# Mutating a nanobody against a VOC family protein

The target is a VOC family protein from Pseudomonadota: MIGYTCVGTNDLDRAVHFYSELFGLLGAQAFFKSDRGIGWGVSRDKPMFSVLKPFNGEQATAGNGTMVALSASSPEEVQALHAKAIALGGTDEGSPGPRGSGFYGAYFRDLDGNKLAAFCMVKV

Our starting nanobody, numbered sequentially along its chain, is: QVQLQESGGGLVQAGGSLRLSCKASGIIFSNYVMTWYRQAPGKERELVALIGLQGKSFTVDSVKGRFTISRDNVQNTVYLEMNNLKPEDTAVYYCNARDVETKIQYWGQGTQVTVSS

Predicted structure:
Amino acid sequence: MIGYTCVGTNDLDRAVHFYSELFGLLGAQAFFKSDRGIGWGVSRDKPMFSVLKPFNGEQATAGNGTMVALSASSPEEVQALHAKAIALGGTDEGSPGPRGSGFYGAYFRDLDGNKLAAFCMVKV
Amino acid sequence: QVQLQESGGGLVQAGGSLRLSCKASGIIFSNYVMTWYRQAPGKERELVALIGLQGKSFTVDSVKGRFTISRDNVQNTVYLEMNNLKPEDTAVYYCNARDVETKIQYWGQGTQVTVSS
Repeated sequence: MIGYTCVGTNDLDRAVHFYSELFGLLGAQAFFKSDRGIGWGVSRDKPMFSVLKPFNGEQATAGNGTMVALSASSPEEVQALHAKAIALGGTDEGSPGPRGSGFYGAYFRDLDGNKLAAFCMVKV
Repeated sequence: QVQLQESGGGLVQAGGSLRLSCKASGIIFSNYVMTWYRQAPGKERELVALIGLQGKSFTVDSVKGRFTISRDNVQNTVYLEMNNLKPEDTAVYYCNARDVETKIQYWGQGTQVTVSS
């Protein structure tokens, strides 16, 4: 149902470095690039994540109450994504662990304050 | 038939080096994220290192600077180069392959690494 998502940045080169390192662990690759931003995905038939400079030229903001959740394949991948994001300068918003109803998840923010999760389903 | 075969384990003295290999067959290797796990006696299996399709990698803090993951997509093989080995690195080491799109996973049988003091 979701075709792609976008988050804003105030420093495109920094954001591209952050997401290229992080998404490389998931095996994602860049599918489009422009002067305003970049989009990544694992295939053309799956949803993409993109980072863009705002169209109106104003400062990007994180959008209170928004989050993009990255689908991982195991608790160990969730842990790796979270640890990598923190090592890249991201902010810890919730360490890896069970979240109820079979969810295992971790939460962080990128360098522009955009909130993300990494999660997988575990057998209860 | 998918097979992951680890090799290169053994007994080594502390401070020594080993290179583990995991050869894959029955998959399109270039479509898989490759991961090394280990399980020490009496402990849960833990992540050691992983490598994405284009060579981006992650290594856990306890082995960072000592262990290096790499891959050879021509030979369908992932490697773990282990240097300055310590007794706490003693474990069975497992290879894992995960399809990036389907998330289907395969596991090797494991190879024993024993580090004596």

Every structure and binding effect here is a computed estimate that experiments would have to confirm.

Round 1. We begin with two mutations in the nanobody, S57R in CDR2 and V100I in CDR3. Ser57 only grazes the target's Leu25 and Lys84, and Val100 is just as loosely in touch with its Leu26, Gly27 and Val42. Predicted affinity is much lower, so we keep the starting design. The variant cannot be placed reliably on the target. An arginine near Lys84 may be repelled, or isoleucine may crowd the target's loops, but we cannot separate the two effects.

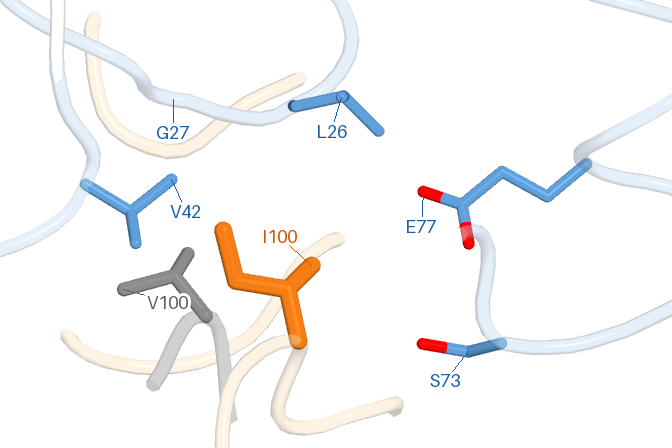
V100I near the target's Leu26, Gly27 and Val42, with the old side chain gray, the new one orange and target residues blue. Dashes in these pictures mark polar contacts in a single prediction; only those that persist from model to model count as bonds in the text.

Round 2. Next comes F58L in CDR2, where Phe58 rests against Leu25, Ala80 and Ala83, a nonpolar patch on the target's helices. The result is a predicted loss, and phenylalanine stays. There is no trustworthy structure of the new complex to inspect. Leucine is also hydrophobic, so the patch probably favors the broad, flat surface of a ring as well as nonpolar character.

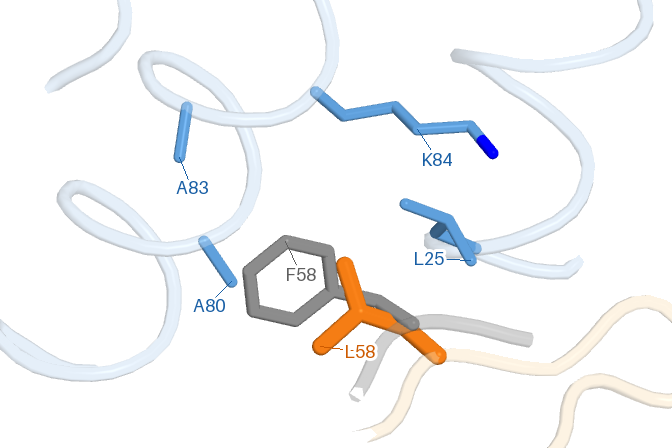
F58L beside the target's Leu25, Ala80, Ala83 and Lys84.

Round 3. Now consider K56L, also in CDR2. Lys56 lies against the target's Glu21 and Gly24 and forms a salt bridge with that glutamate. We get a large predicted loss and discard the mutation. Leucine's contacts are uncertain, but a plausible reading is that a purely hydrophobic side chain is a poor neighbor for a carboxylate, which prefers water or polar partners.

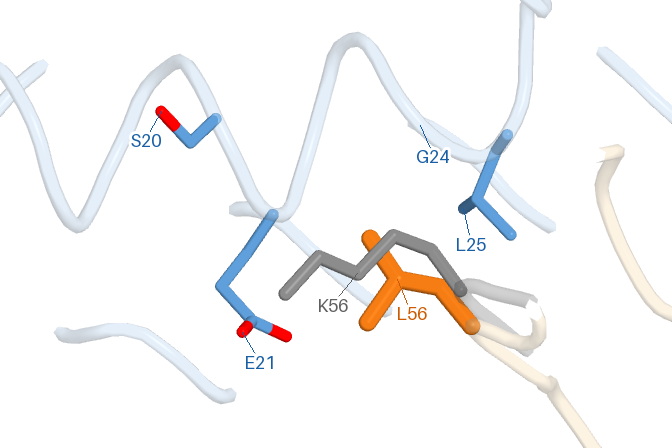
K56L with the target's Ser20, Glu21, Gly24 and Leu25.

Round 4. Here F58E is paired with K103T. Phe58 covers the nonpolar patch, while Lys103 in CDR3 hydrogen-bonds to the backbone and side chain of the target's Ser71 and leans on Ser73. Predicted affinity is far lower, and the starting design stands. No dependable binding arrangement emerges. Burying a charge on the patch would be costly, and threonine may be too short to reach Ser71, so either mutation could be responsible.

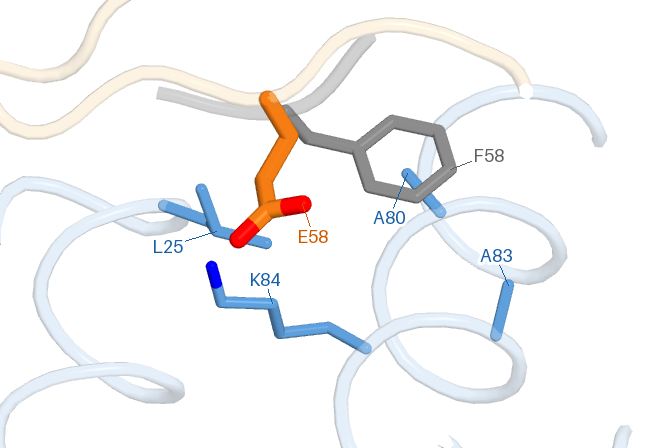
F58E, laid onto the earlier design's pose, near the target's Leu25, Ala80, Ala83 and Lys84.

Round 5. K103Y, on its own, replaces the same lysine and its hydrogen bonds to the target's Ser71. Predicted affinity is much higher, and this becomes the best design so far. Tyr103 keeps the bonds to Ser71 and now lies against the target's Ala72 as well as Ser73. The likely advantage is that a rigid ring covers more of this loop than a flexible lysine does, while the hydroxyl still offers hydrogen bonding.

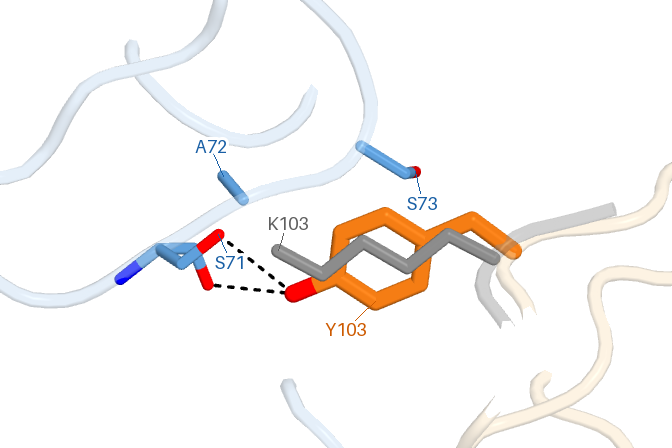
K103Y alongside the target's Ser71, Ala72 and Ser73.

Round 6. On that design we try L50R with Y103M. Leu50 in CDR2 touches the target's Leu25, and Tyr103 makes the loop contacts just described. The predicted loss is large, so neither mutation is kept. With no credible placement of the variant, we can only infer the cause: arginine brings bulk and charge to a nonpolar contact, and methionine gives up both the ring and the hydroxyl.

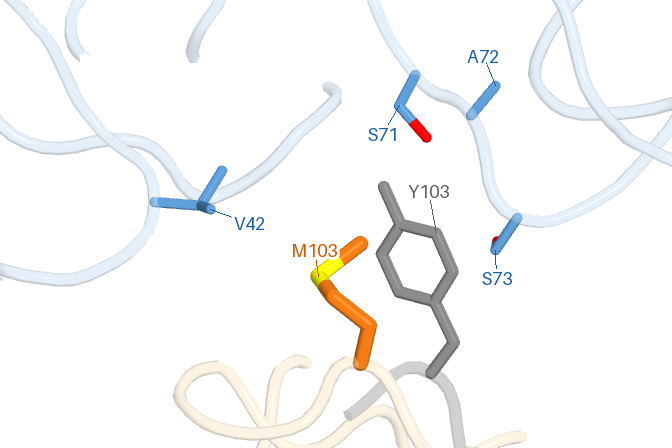
Y103M near the target's Val42, Ser71, Ala72 and Ser73.

Round 7. K56S and S57F change neighboring residues in CDR2. Lys56 has its salt bridge to the target's Glu21, and Ser57, in the current design, hydrogen-bonds through its backbone to the target's Lys84. Together they give a predicted gain, and both are carried forward. Ser56 still touches Glu21 and Gly24, and Phe57 keeps the backbone bond. The salt bridge is therefore dispensable in this setting. A small polar residue may suit the site where leucine did not, although the contacts do not explain the gain or show which mutation supplies it.

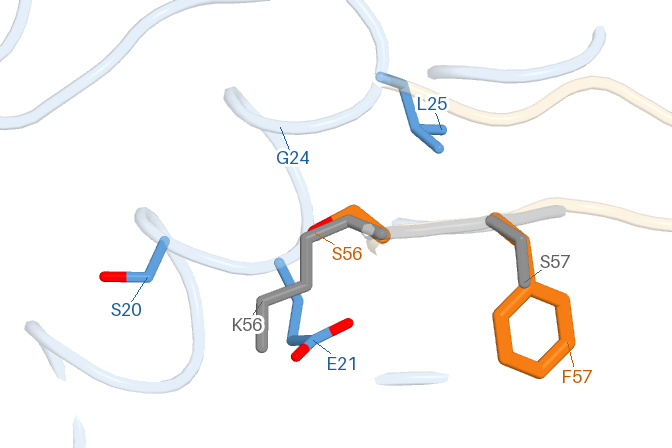
K56S and S57F with the target's Ser20, Glu21, Gly24 and Leu25.

Round 8. The next pair is L50D and G52T, both in CDR2. Leu50 sits against the target's Leu25, and Gly52 just brushes its Gly24. Compared with the best design so far, predicted affinity is much lower, and we drop both. The modelled complex is too uncertain to read. Aspartate is probably a poor partner for Leu25, and threonine may not fit where glycine had no side chain.

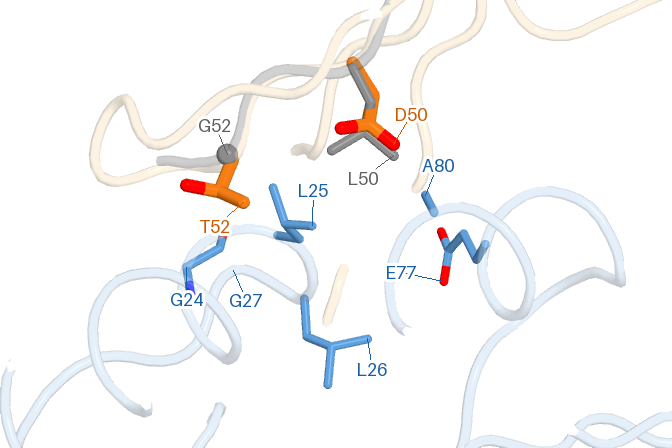
L50D and G52T, laid onto the earlier design's pose, near target residues including Gly24, Leu25 and Glu77.

Round 9. What about L50A alone, which shortens the side chain that meets the target's Leu25? Predicted affinity is lower, so Leu50 remains. Ala50 still touches Leu25, but the surrounding contacts shift. The nanobody's framework residue Leu47 trades the target's Glu76 for Leu25, and its Phe58 and the backbone of Thr59 pick up the target's Lys84. Meanwhile its Leu53 and Ser56 lose their packing against Gly27 and Glu21, respectively. Leucine's bulk seems to help seat the whole of CDR2.

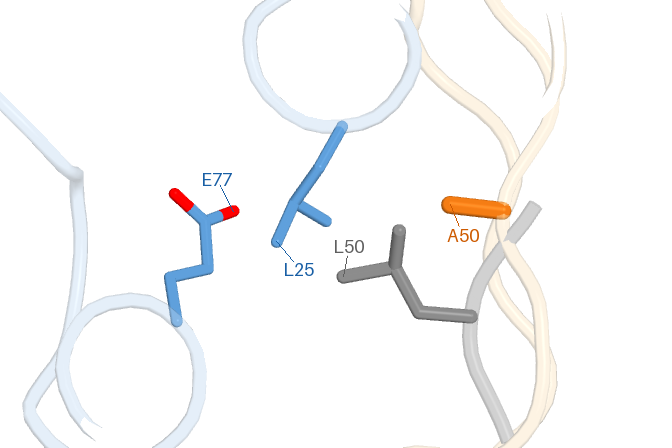
L50A beside the target's Leu25 and Glu77.

Round 10. With F58G we remove the side chain that covers the target's Leu25, Ala80 and Ala83. A large predicted loss follows, and Phe58 is retained. The variant finds no convincing position on the target. Glycine presumably leaves the patch bare and loosens the backbone, which would fit a heavier penalty than we saw with leucine.

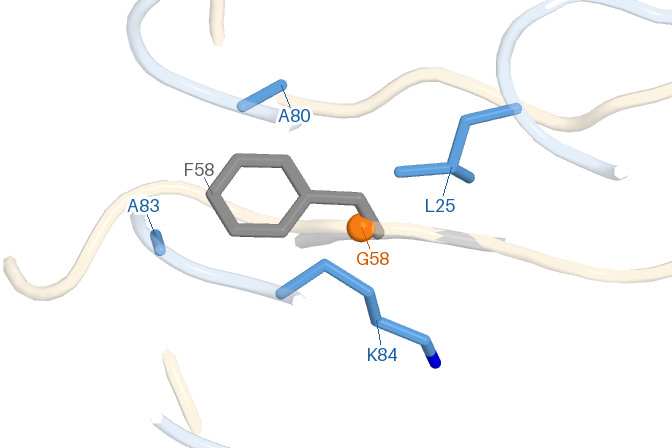
F58G with the target's Leu25, Ala80, Ala83 and Lys84.

Round 11. We turn to Q105H in CDR3. In the best design so far, Gln105 makes only glancing contact with the target's Ser73. This one is a predicted gain, and we adopt it. His105 hydrogen-bonds to Ser73, while the nanobody's Tyr103 exchanges its bond to the side chain of the target's Ser71 for packing, keeping the backbone bond. The less flexible histidine may hold a polar group more steadily against the loop.

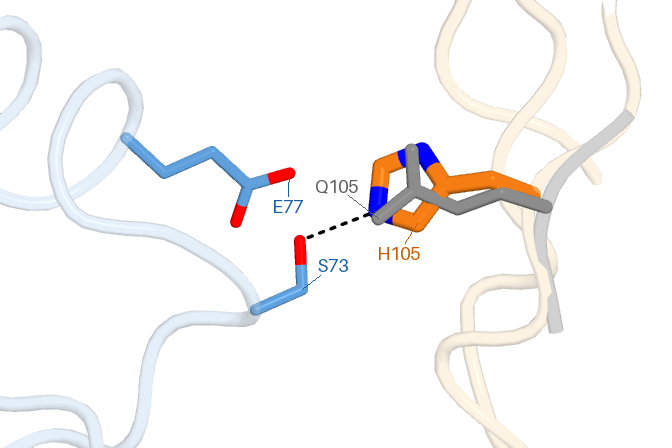
Q105H near the target's Ser73 and Glu77.

Round 12. Now we combine V33T and F57L. Val33 in CDR1 lightly touches the target's Leu25, Leu26 and Gly27, and Phe57 bonds through its backbone to the target's Lys84. Predicted affinity comes out lower, and both are set aside. Yet Thr33 adds a hydrogen bond to the backbone of Leu25, and Leu57 preserves the bond to Lys84, so the contacts do not account for the loss. Stripping water from threonine may cost more than its bond repays, or the ring at 57 may help indirectly.

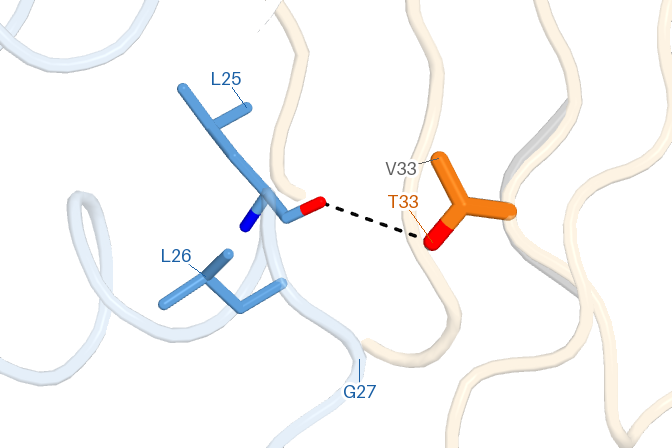
V33T beside the target's Leu25, Leu26 and Gly27.

Round 13. R98Y takes us back to CDR3. Arg98 hydrogen-bonds to the target's Ser73 and Leu26 backbone, lies against Ser73 and Glu77, and forms a salt bridge with Glu77. The outcome is a large predicted loss, so we keep arginine. Tyrosine's contacts cannot be assigned with confidence. It lacks the positive charge and probably cannot link these separate parts of the target as arginine's guanidinium group does.

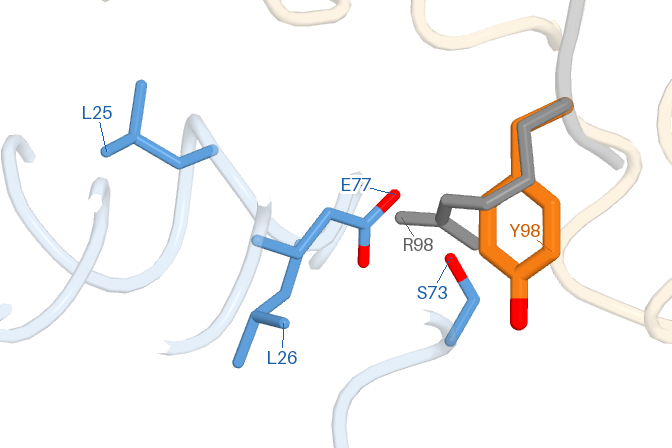
R98Y among the target's Leu25, Leu26, Ser73 and Glu77.

Round 14. F58Y and Y103F add a hydroxyl to one ring and take it from another. Phe58 covers the helical patch, while Tyr103 lies along the target's Ser71, Ala72 and Ser73 and bonds to the Ser71 backbone. Predicted affinity is essentially unchanged, and the best design so far stays as it is. Both rings keep their packing partners, although Phe103 loses the hydrogen bond. This suggests that the rings matter more than the hydroxyls, though opposing effects could be cancelling.

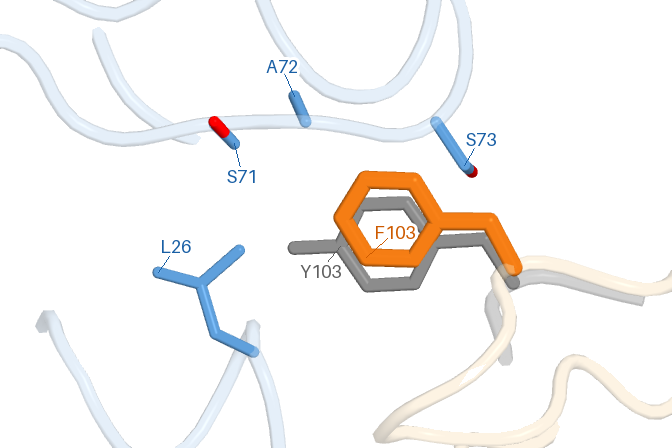
Y103F with the target's Leu26, Ser71, Ala72 and Ser73.

Round 15. V33W puts a larger side chain where valine skims the target's Leu25, Leu26 and Gly27. Predicted affinity is far lower, and valine stays. No reliable complex is obtained. The indole ring is probably too big for the space, since a light contact need not mean there is room to fill.

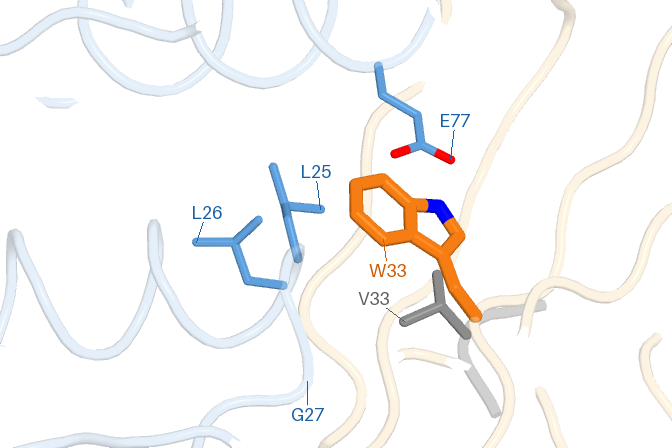
V33W near the target's Leu25, Leu26, Gly27 and Glu77.

The best design overall carries K56S, S57F, K103Y and Q105H. Its predicted affinity is much higher than that of the starting nanobody, and its interface is modelled with confidence.

Here is its sequence: QVQLQESGGGLVQAGGSLRLSCKASGIIFSNYVMTWYRQAPGKERELVALIGLQGSFFTVDSVKGRFTISRDNVQNTVYLEMNNLKPEDTAVYYCNARDVETYIHYWGQGTQVTVSS

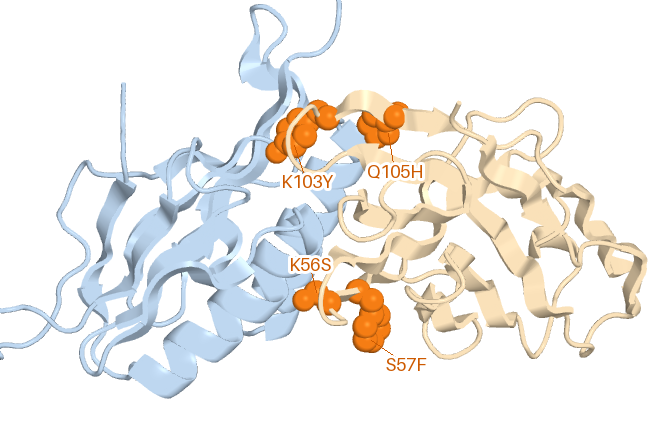
The whole final complex, with the target pale blue, the nanobody pale orange and the side chains that differ from the start as orange spheres.

So what does this target want from a binder? In CDR2, the predictions favor an aromatic ring at 58 over the target's Leu25, Ala80 and Ala83, supported by leucine at 50 against Leu25. At 56, beside the target's Glu21, they favor a polar residue, which need not be charged. Serine does best there when paired with Phe57, whose backbone bonds to the target's Lys84.

In CDR3, they favor arginine at 98 to join the target's Glu77, Ser73 and Leu26 backbone. Along the target's loop from Ser71 to Ser73, they favor an aromatic ring at 103, the source of the largest predicted gain, and histidine at 105 as a hydrogen-bond partner. The nanobody's Glu101 also bonds to the target's Ser43, though no round tests it.

The predictions argue against shrinking residues 50 or 58, placing leucine at 56, trading away Arg98 or putting a bulky ring at 33. Charges facing the nonpolar patch also look unfavorable, although that evidence comes only from paired mutations.